# What Makes a Minibinder Better Against a DUF2802 Domain-Containing Protein

Our target is the DUF2802 domain-containing protein from Pseudoalteromonas.

Target sequence: MLGKKLQKERSNIMQASSALQGAEQQIAILRSEVAELRASIMSVGKRVVTTEQELHELANQQAAQKYDDPDAKIYSRAVKMVELGADIEEVMRECELPRAEAELLMSLHNKSK

Starting binder, 79 residues: SRQARVIREAQPRIEDLFLEVLAVSGASPSDIIVGMPPPAMKIIRRLLREHPGLSDEEIVDQLMRELRAQMEAWVRANN

Structure prediction before any mutation:
Amino acid sequence: MLGKKLQKERSNIMQASSALQGAEQQIAILRSEVAELRASIMSVGKRVVTTEQELHELANQQAAQKYDDPDAKIYSRAVKMVELGADIEEVMRECELPRAEAELLMSLHNKSK
Amino acid sequence: SRQARVIREAQPRIEDLFLEVLAVSGASPSDIIVGMPPPAMKIIRRLLREHPGLSDEEIVDQLMRELRAQMEAWVRANN
């Protein structure tokens, strides 16, 4: 009778130990999967950063192109005149802008206030 | 001229785009103003040359698609 109780308790301990070992193996597998996911995320993150840098480079080239663009230089001068209080007739005359274009510039300036 | 009519027709939509760009960017209003009228004028001239059969409304719609795309790229580059 006592020997049967002791044998049953030893069996329960061995089952619990086996279950714990299985859980430990599952944790190790999950940790490995998390590590692989982290590496994949880092790889995608590097590509995102590179793409953002390339877009920034293209935008800088576009901005530099605006400074060399004769139209952008005329509009930059026109914007400065409007900021100093010039009216539409002065802008059209001094910057040689058609009325519709001067009206658009004046409208955008008014919206910025 | 047709260019002038198209610019005037597009003006309220260009104004709305300008306000949107101003609200979402840290950019100077003056830089945004310089960037919007010159590309708009060039896009209109190109569209009228390449697509003379489109209506003024269709030209304005295409202008706004192209101008929005350029402004969105510009905003991303300035942040």

Everything you hear about structure or binding today is computed; none of it has been measured.

## 1. Ile7 to Thr with Ser30 to Asp

For this binder, the pair Ile7 to Thr and Ser30 to Asp is predicted to hinder binding, and by a large margin. The starting design stays the incumbent. In it, Ile7 on helix 1 rests against the target's Ala100 and Leu104, while Ser30 on helix 2 hydrogen-bonds to the target's Glu83. The candidate's own contacts can't be modelled reliably. My inference is that Thr is too polar for the greasy spot and Asp brings a negative charge towards Glu83, but the two swaps can't be separated.

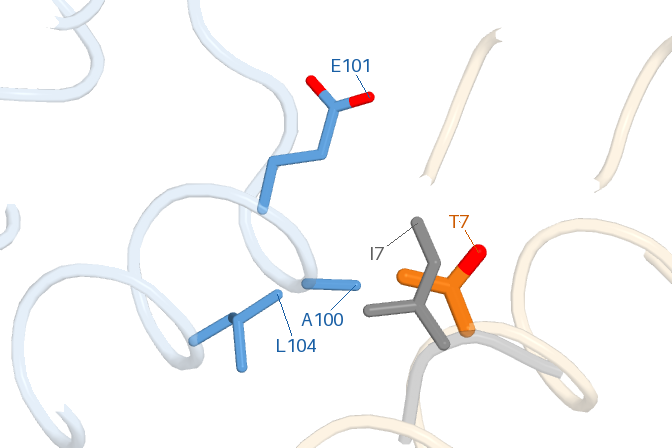
Ile7 to Thr, laid onto the earlier design's pose, with the old side chain gray, the new one orange, and the target's Ala100, Glu101 and Leu104 blue. These views use one predicted model apiece and draw its polar contacts as dashes; only those that persist from model to model count as bonds in the text.

## 2. Pro37 to Met

Relative to the incumbent, Pro37 to Met is predicted to bind far worse, so it is dropped. Pro37 sits on helix 2, against the target's Tyr75, Leu104 and Leu108. Met is nonpolar too, so greasiness alone can't be the issue. Its longer, more flexible side chain may simply not fit, though no dependable placement exists to check that.

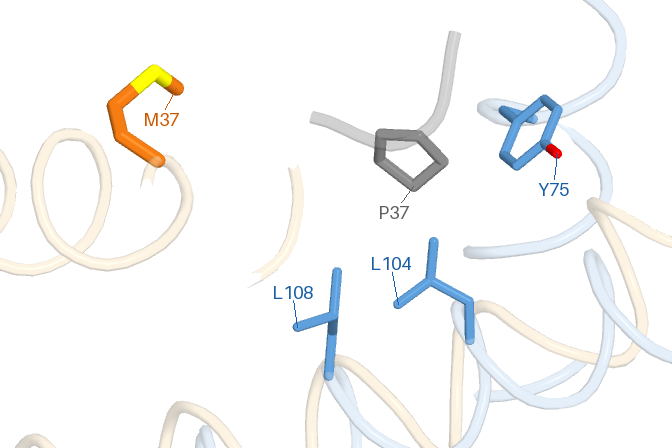
Pro37 to Met, laid onto the earlier design's pose, with the target's Tyr75, Leu104 and Leu108.

## 3. Arg8 to Glu, Phe18 to Tyr and Ile33 to Ala

The verdict on Arg8 to Glu, Phe18 to Tyr and Ile33 to Ala is sharply reduced predicted binding, and the incumbent survives. Before the swaps, helix 1 offers Arg8, in a salt bridge with the target's Glu103, and Phe18, against the target's Leu108, Lys111 and Ser112. On helix 2, Ile33 covers the target's Val79, Leu108 and His109. The likeliest reason is that Glu8 would set negative against negative at Glu103, but with three swaps and no trustworthy pose, blame can't be assigned.

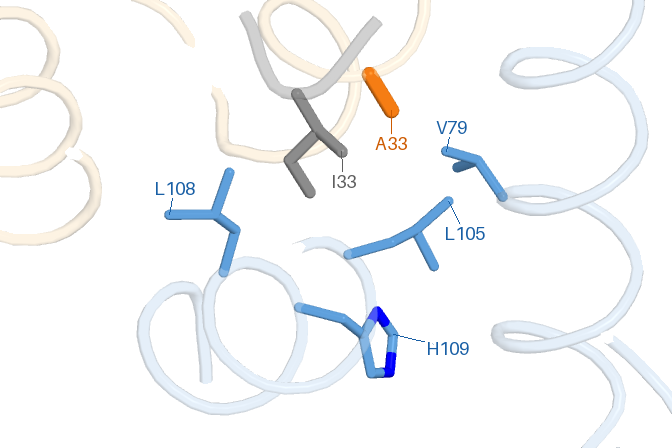
Ile33 to Ala, laid onto the earlier design's pose, with the target's Val79, Leu105, Leu108 and His109.

## 4. Gln3 to Tyr with Pro29 to His

On the matter of Gln3 to Tyr and Pro29 to His, predicted binding improves by a wide margin. This candidate becomes the incumbent. Gln3, near the start of helix 1, has no lasting contact with the target; Tyr3 both touches and hydrogen-bonds to the target's Glu101. On helix 2, Pro29 already touches the target's Ser112, and His29 adds a hydrogen bond to that residue's backbone. New polar contacts plausibly help, although Ile7 and Pro37 lose some contact with the target's leucines. Which swap matters more remains open.

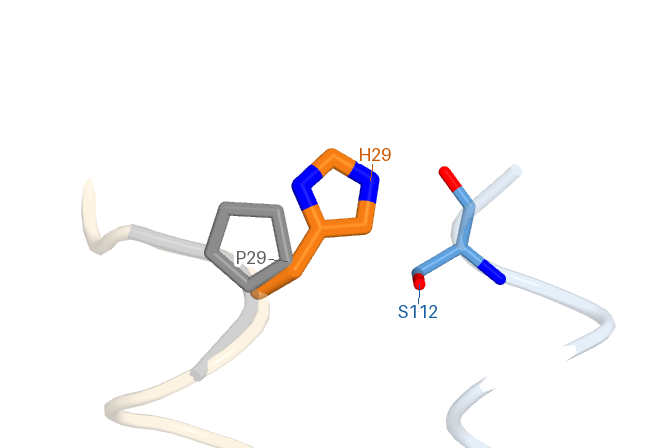
Pro29 to His, with the target's Ser112.

## 5. Pro37 to Val, Pro39 to Arg and Ala73 to Glu

Provided Pro37 to Val, Pro39 to Arg and Ala73 to Glu are present, the binder's hold on the target is expected to tighten, a plain gain. All three are carried forward. Val37, on helix 2, keeps its predecessor's contact with the target's Tyr75. Arg39, also on helix 2, and Glu73, on helix 3, make no steady contact with the target, and neither did the residues they replace. Elsewhere, Ile7 regains the target's Leu104 and Glu15 forms a salt bridge with the target's Lys111. Val may suit the spot by being compact and nonpolar, but the trio isn't untangled.

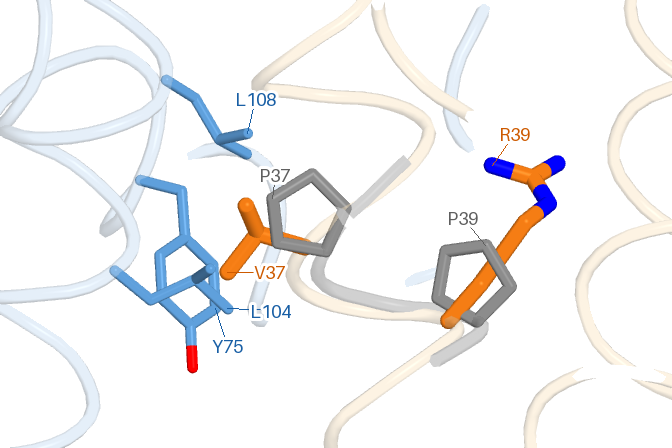
Pro37 to Val and Pro39 to Arg, with the target's Tyr75, Leu104 and Leu108.

## 6. Ile7 to Met with Gln11 to Met

Applied to this binder, Ile7 to Met with Gln11 to Met is predicted to be strongly detrimental to binding the target. The incumbent stays. On helix 1, Met7 still reaches the target's Ala100 and Leu104. One turn along, Gln11 had touched the target's Leu104 and hydrogen-bonded to its Ser107; Met11 touches Glu103, Leu104 and Ser107 but has no such bond. Losing that polar partnership may hurt, though the paired swaps leave it unproven.

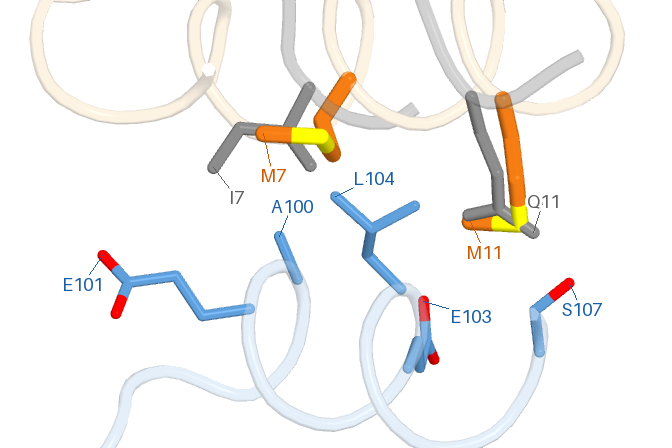
Gln11 to Met and Ile7 to Met, with the target's Ala100, Glu101, Glu103, Leu104 and Ser107.

## 7. Ile33 to Pro

For this binder, Ile33 to Pro is predicted to be binding-neutral, and the incumbent is kept. Ile33, on helix 2, spans the target's Val79, Leu108 and His109. Pro33 holds on to Leu108 alone. Perhaps that remaining nonpolar contact is enough, with help from neighbors: Phe18 now touches the target's Ser112, and Val34 its Val79.

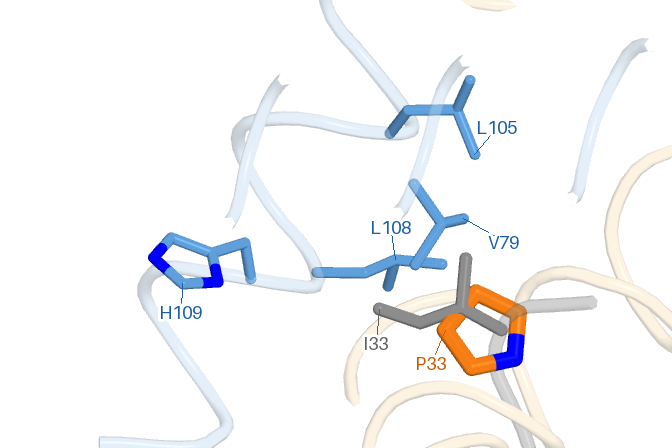
Ile33 to Pro, with the target's Val79, Leu105, Leu108 and His109.

## 8. Leu22 to Trp with Arg45 to Ala

Relative to the incumbent, Leu22 to Trp with Arg45 to Ala is predicted to bind worse, and is set aside. Leu22, late in helix 1, only grazes the target's Ser112, and Trp22 finds no lasting contact. Arg45, on helix 2, lies lightly beside the target's Asp71 and Glu101; Ala45 reaches neither. Giving up a positive charge near two acids is a reasonable suspect, but Trp22 could share the blame.

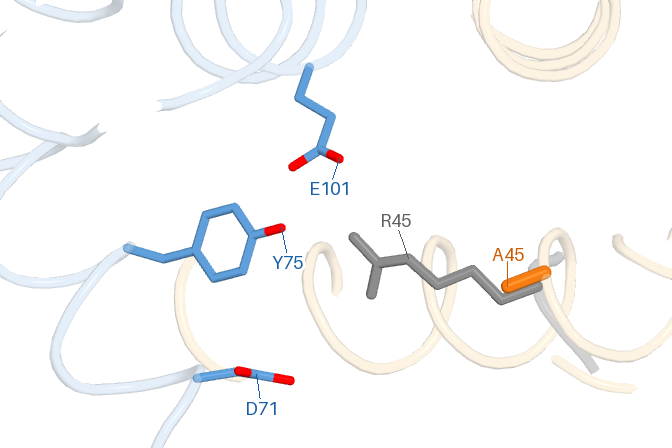
Arg45 to Ala, with the target's Asp71, Tyr75 and Glu101.

## 9. Arg8 to Asn with Gln11 to Arg

The verdict on Arg8 to Asn with Gln11 to Arg is unchanged predicted binding, so the incumbent remains. Both positions are on helix 1. Arg8 and Asn8 alike make only light contact with the target's Ala100 and Glu103. Arg11 trades Gln11's hydrogen bond to the target's Ser107 for a salt bridge with Glu103, and still touches Leu104. One positive charge near Glu103 may stand in for the other.

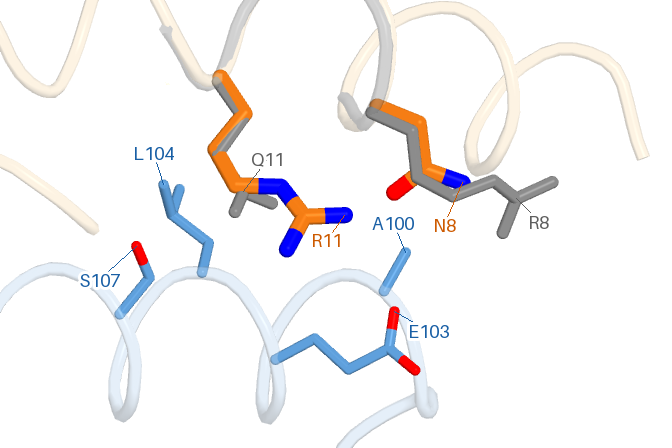
Gln11 to Arg and Arg8 to Asn, with the target's Ala100, Glu103, Leu104 and Ser107.

## 10. Ile33 to Gly

On the matter of Ile33 to Gly, predicted binding suffers, and the incumbent holds its place. At this helix 2 position, Ile33's contacts with the target's Val79, Leu108 and His109 all vanish. Gly has no side chain to cover that nonpolar surface, which fits the result: Pro33, predicted to cost nothing, at least keeps Leu108.

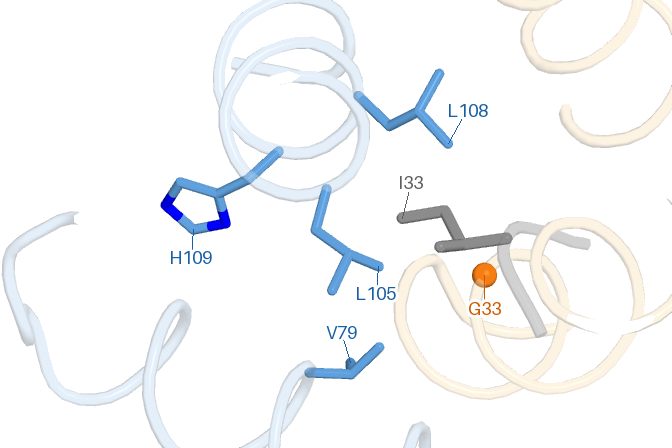
Ile33 to Gly, with the target's Val79, Leu105, Leu108 and His109.

## 11. Gln11 to Phe, Phe18 to Trp and Arg45 to Met

Provided Gln11 to Phe, Phe18 to Trp and Arg45 to Met are present, the binder's hold on the target is expected to loosen badly. The incumbent stays. On helix 1, Phe11 touches the target's Glu103 and Leu104 but loses the hydrogen bond to Ser107, while Trp18 keeps Leu108 and Lys111 and adds Ser112. On helix 2, Met45 has no steady contact, where Arg45 lay near Asp71 and Glu101. The lost polar and charged groups may outweigh the added bulk, but nothing here isolates a culprit.

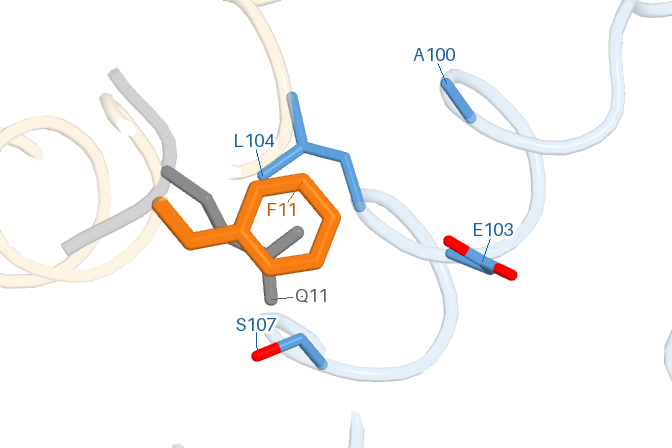
Gln11 to Phe, with the target's Ala100, Glu103, Leu104 and Ser107.

## 12. His29 to Ser

Applied to this binder, His29 to Ser is predicted to be beneficial for binding the target, a plain gain. Ser29 enters the incumbent. Here on helix 2, His29 hydrogen-bonds to the backbone of the target's Lys111 and touches its Ser112; Ser29 merely brushes Ser112. The contacts don't explain the gain. They do suggest that the His bond isn't essential.

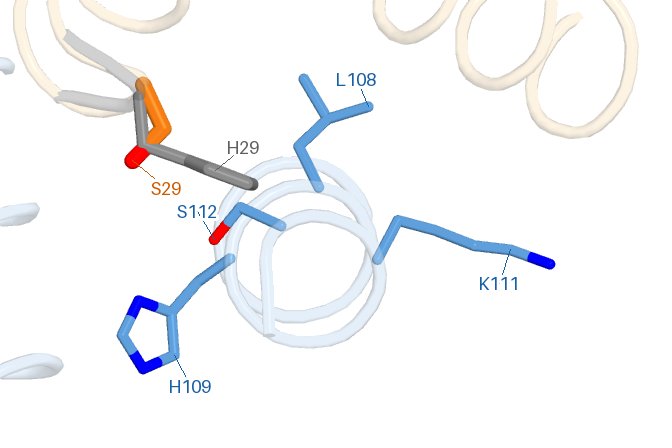
His29 to Ser, with the target's Leu108, His109, Lys111 and Ser112.

## 13. Phe18 to Leu

For this binder, Phe18 to Leu is predicted to be binding-neutral, and the incumbent keeps Phe. On helix 1, Phe18 covers the target's Leu108, Lys111 and Ser112, whereas Leu18 keeps only Leu108. That shared nonpolar contact may be the part that counts.

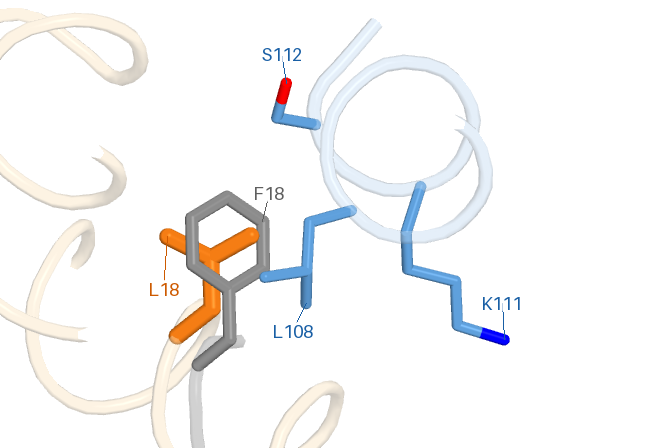
Phe18 to Leu, with the target's Leu108, Lys111 and Ser112.

## 14. Ile14 to Glu with Met41 to Asn

Relative to the incumbent, Ile14 to Glu with Met41 to Asn is predicted to bind far worse, and is rejected. Ile14, mid helix 1, nestles against the target's Leu104 and Leu108; Met41, on helix 2, touches the target's Glu101. No reliable pose shows the replacements. A charged Glu among leucines is the likelier problem, though Asn41 can't be cleared.

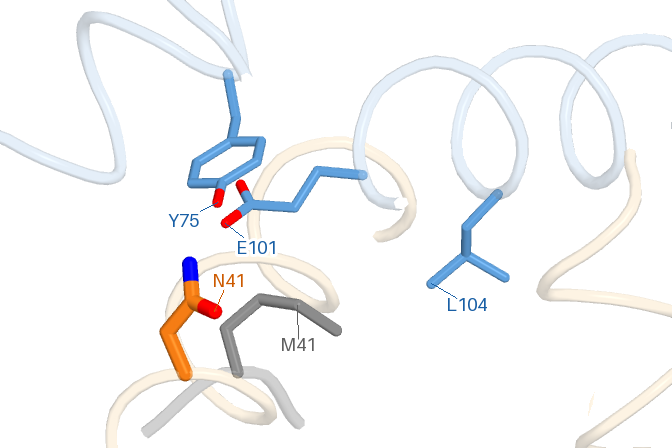
Met41 to Asn, laid onto the earlier design's pose, with the target's Tyr75, Glu101 and Leu104.

## 15. Pro38 to Ser

The verdict on Pro38 to Ser is improved predicted binding, a plain step up, and Ser38 joins the incumbent. On helix 2, Pro38 touches the target's Tyr75; Ser38 touches both Tyr75 and Ala72. The smaller residue may let the surfaces settle together, since Val34 also gains Tyr75 and Val37 gains the target's Leu105.

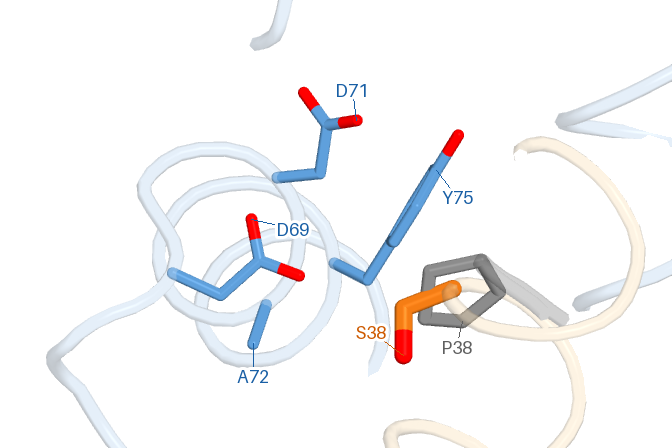
Pro38 to Ser, with the target's Asp69, Asp71, Ala72 and Tyr75.

## 16. Gln11 to Arg with Asp31 to Glu

On the matter of Gln11 to Arg with Asp31 to Glu, predicted binding is unaffected, and the incumbent stands. On helix 1, Arg11 again swaps the hydrogen bond to the target's Ser107 for a salt bridge with Glu103. On helix 2, Asp31 has a salt bridge with the target's Lys66, which Glu31 loses despite carrying the same charge. One gain may offset the other loss.

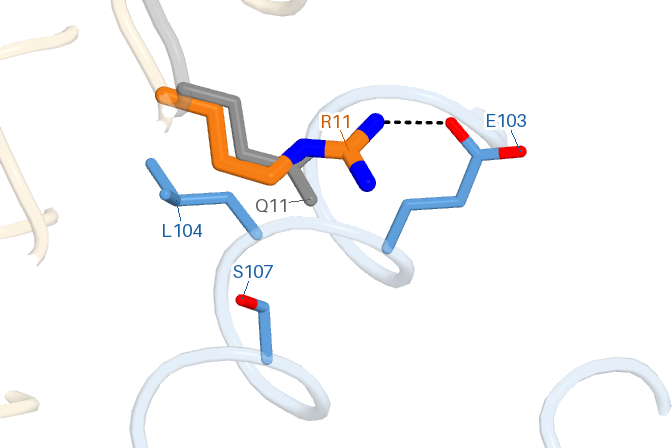
Gln11 to Arg, with the target's Glu103, Leu104 and Ser107.

## The best design

The overall best is the incumbent after Pro38 to Ser. It carries Tyr3, Ser29, Val37, Ser38, Arg39 and Glu73, and is predicted to bind far better than the start.

Best binder: SRYARVIREAQPRIEDLFLEVLAVSGASSSDIIVGMVSRAMKIIRRLLREHPGLSDEEIVDQLMRELRAQMEEWVRANN

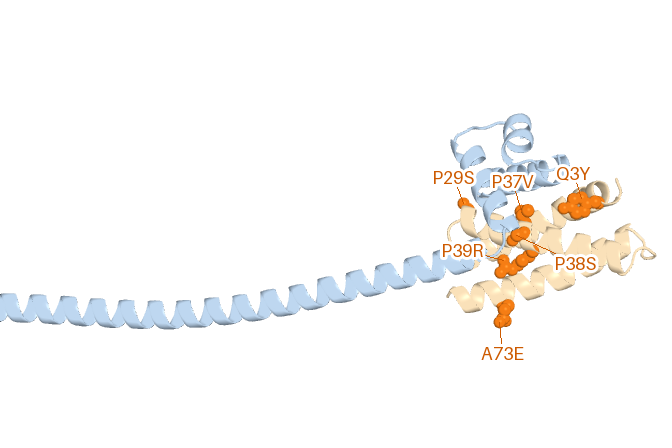
The whole final complex, target pale blue and binder pale orange, with the side chains that differ from the start as orange spheres.

## What this target wants from a binder

The predictions favor a nonpolar strip facing the target's Leu104 and Leu108. Ile7 and Ile14 on helix 1 belong to it, and every candidate that alters either one is predicted to do far worse, always alongside another swap. Position 18 accepts Phe or Leu. Position 33 wants a nonpolar side chain: Ile and Pro are predicted to be equivalent, Gly worse, and Ala appears only in a losing trio. At 37, compact Val is favored over long Met, with the caution that Val arrives in company.

Around that strip, charge and polarity should match. Position 11 suits Gln or Arg, near the target's Ser107 and Glu103; Met and Phe appear only in losing combinations. The predictions also lean towards a positive charge near Glu103, from position 8 or 11, and towards keeping Arg45 near Asp71 and Glu101. Tyr3 is a promising partner for Glu101, and small Ser is favored at 29 and 38.

Avoid, then, emptying position 33, and be wary of acids facing the target's acids or its leucines, though those were only tried in company. Above all, don't judge by contact count: His29 makes more contact than Ser29, yet Ser29 is predicted to be better.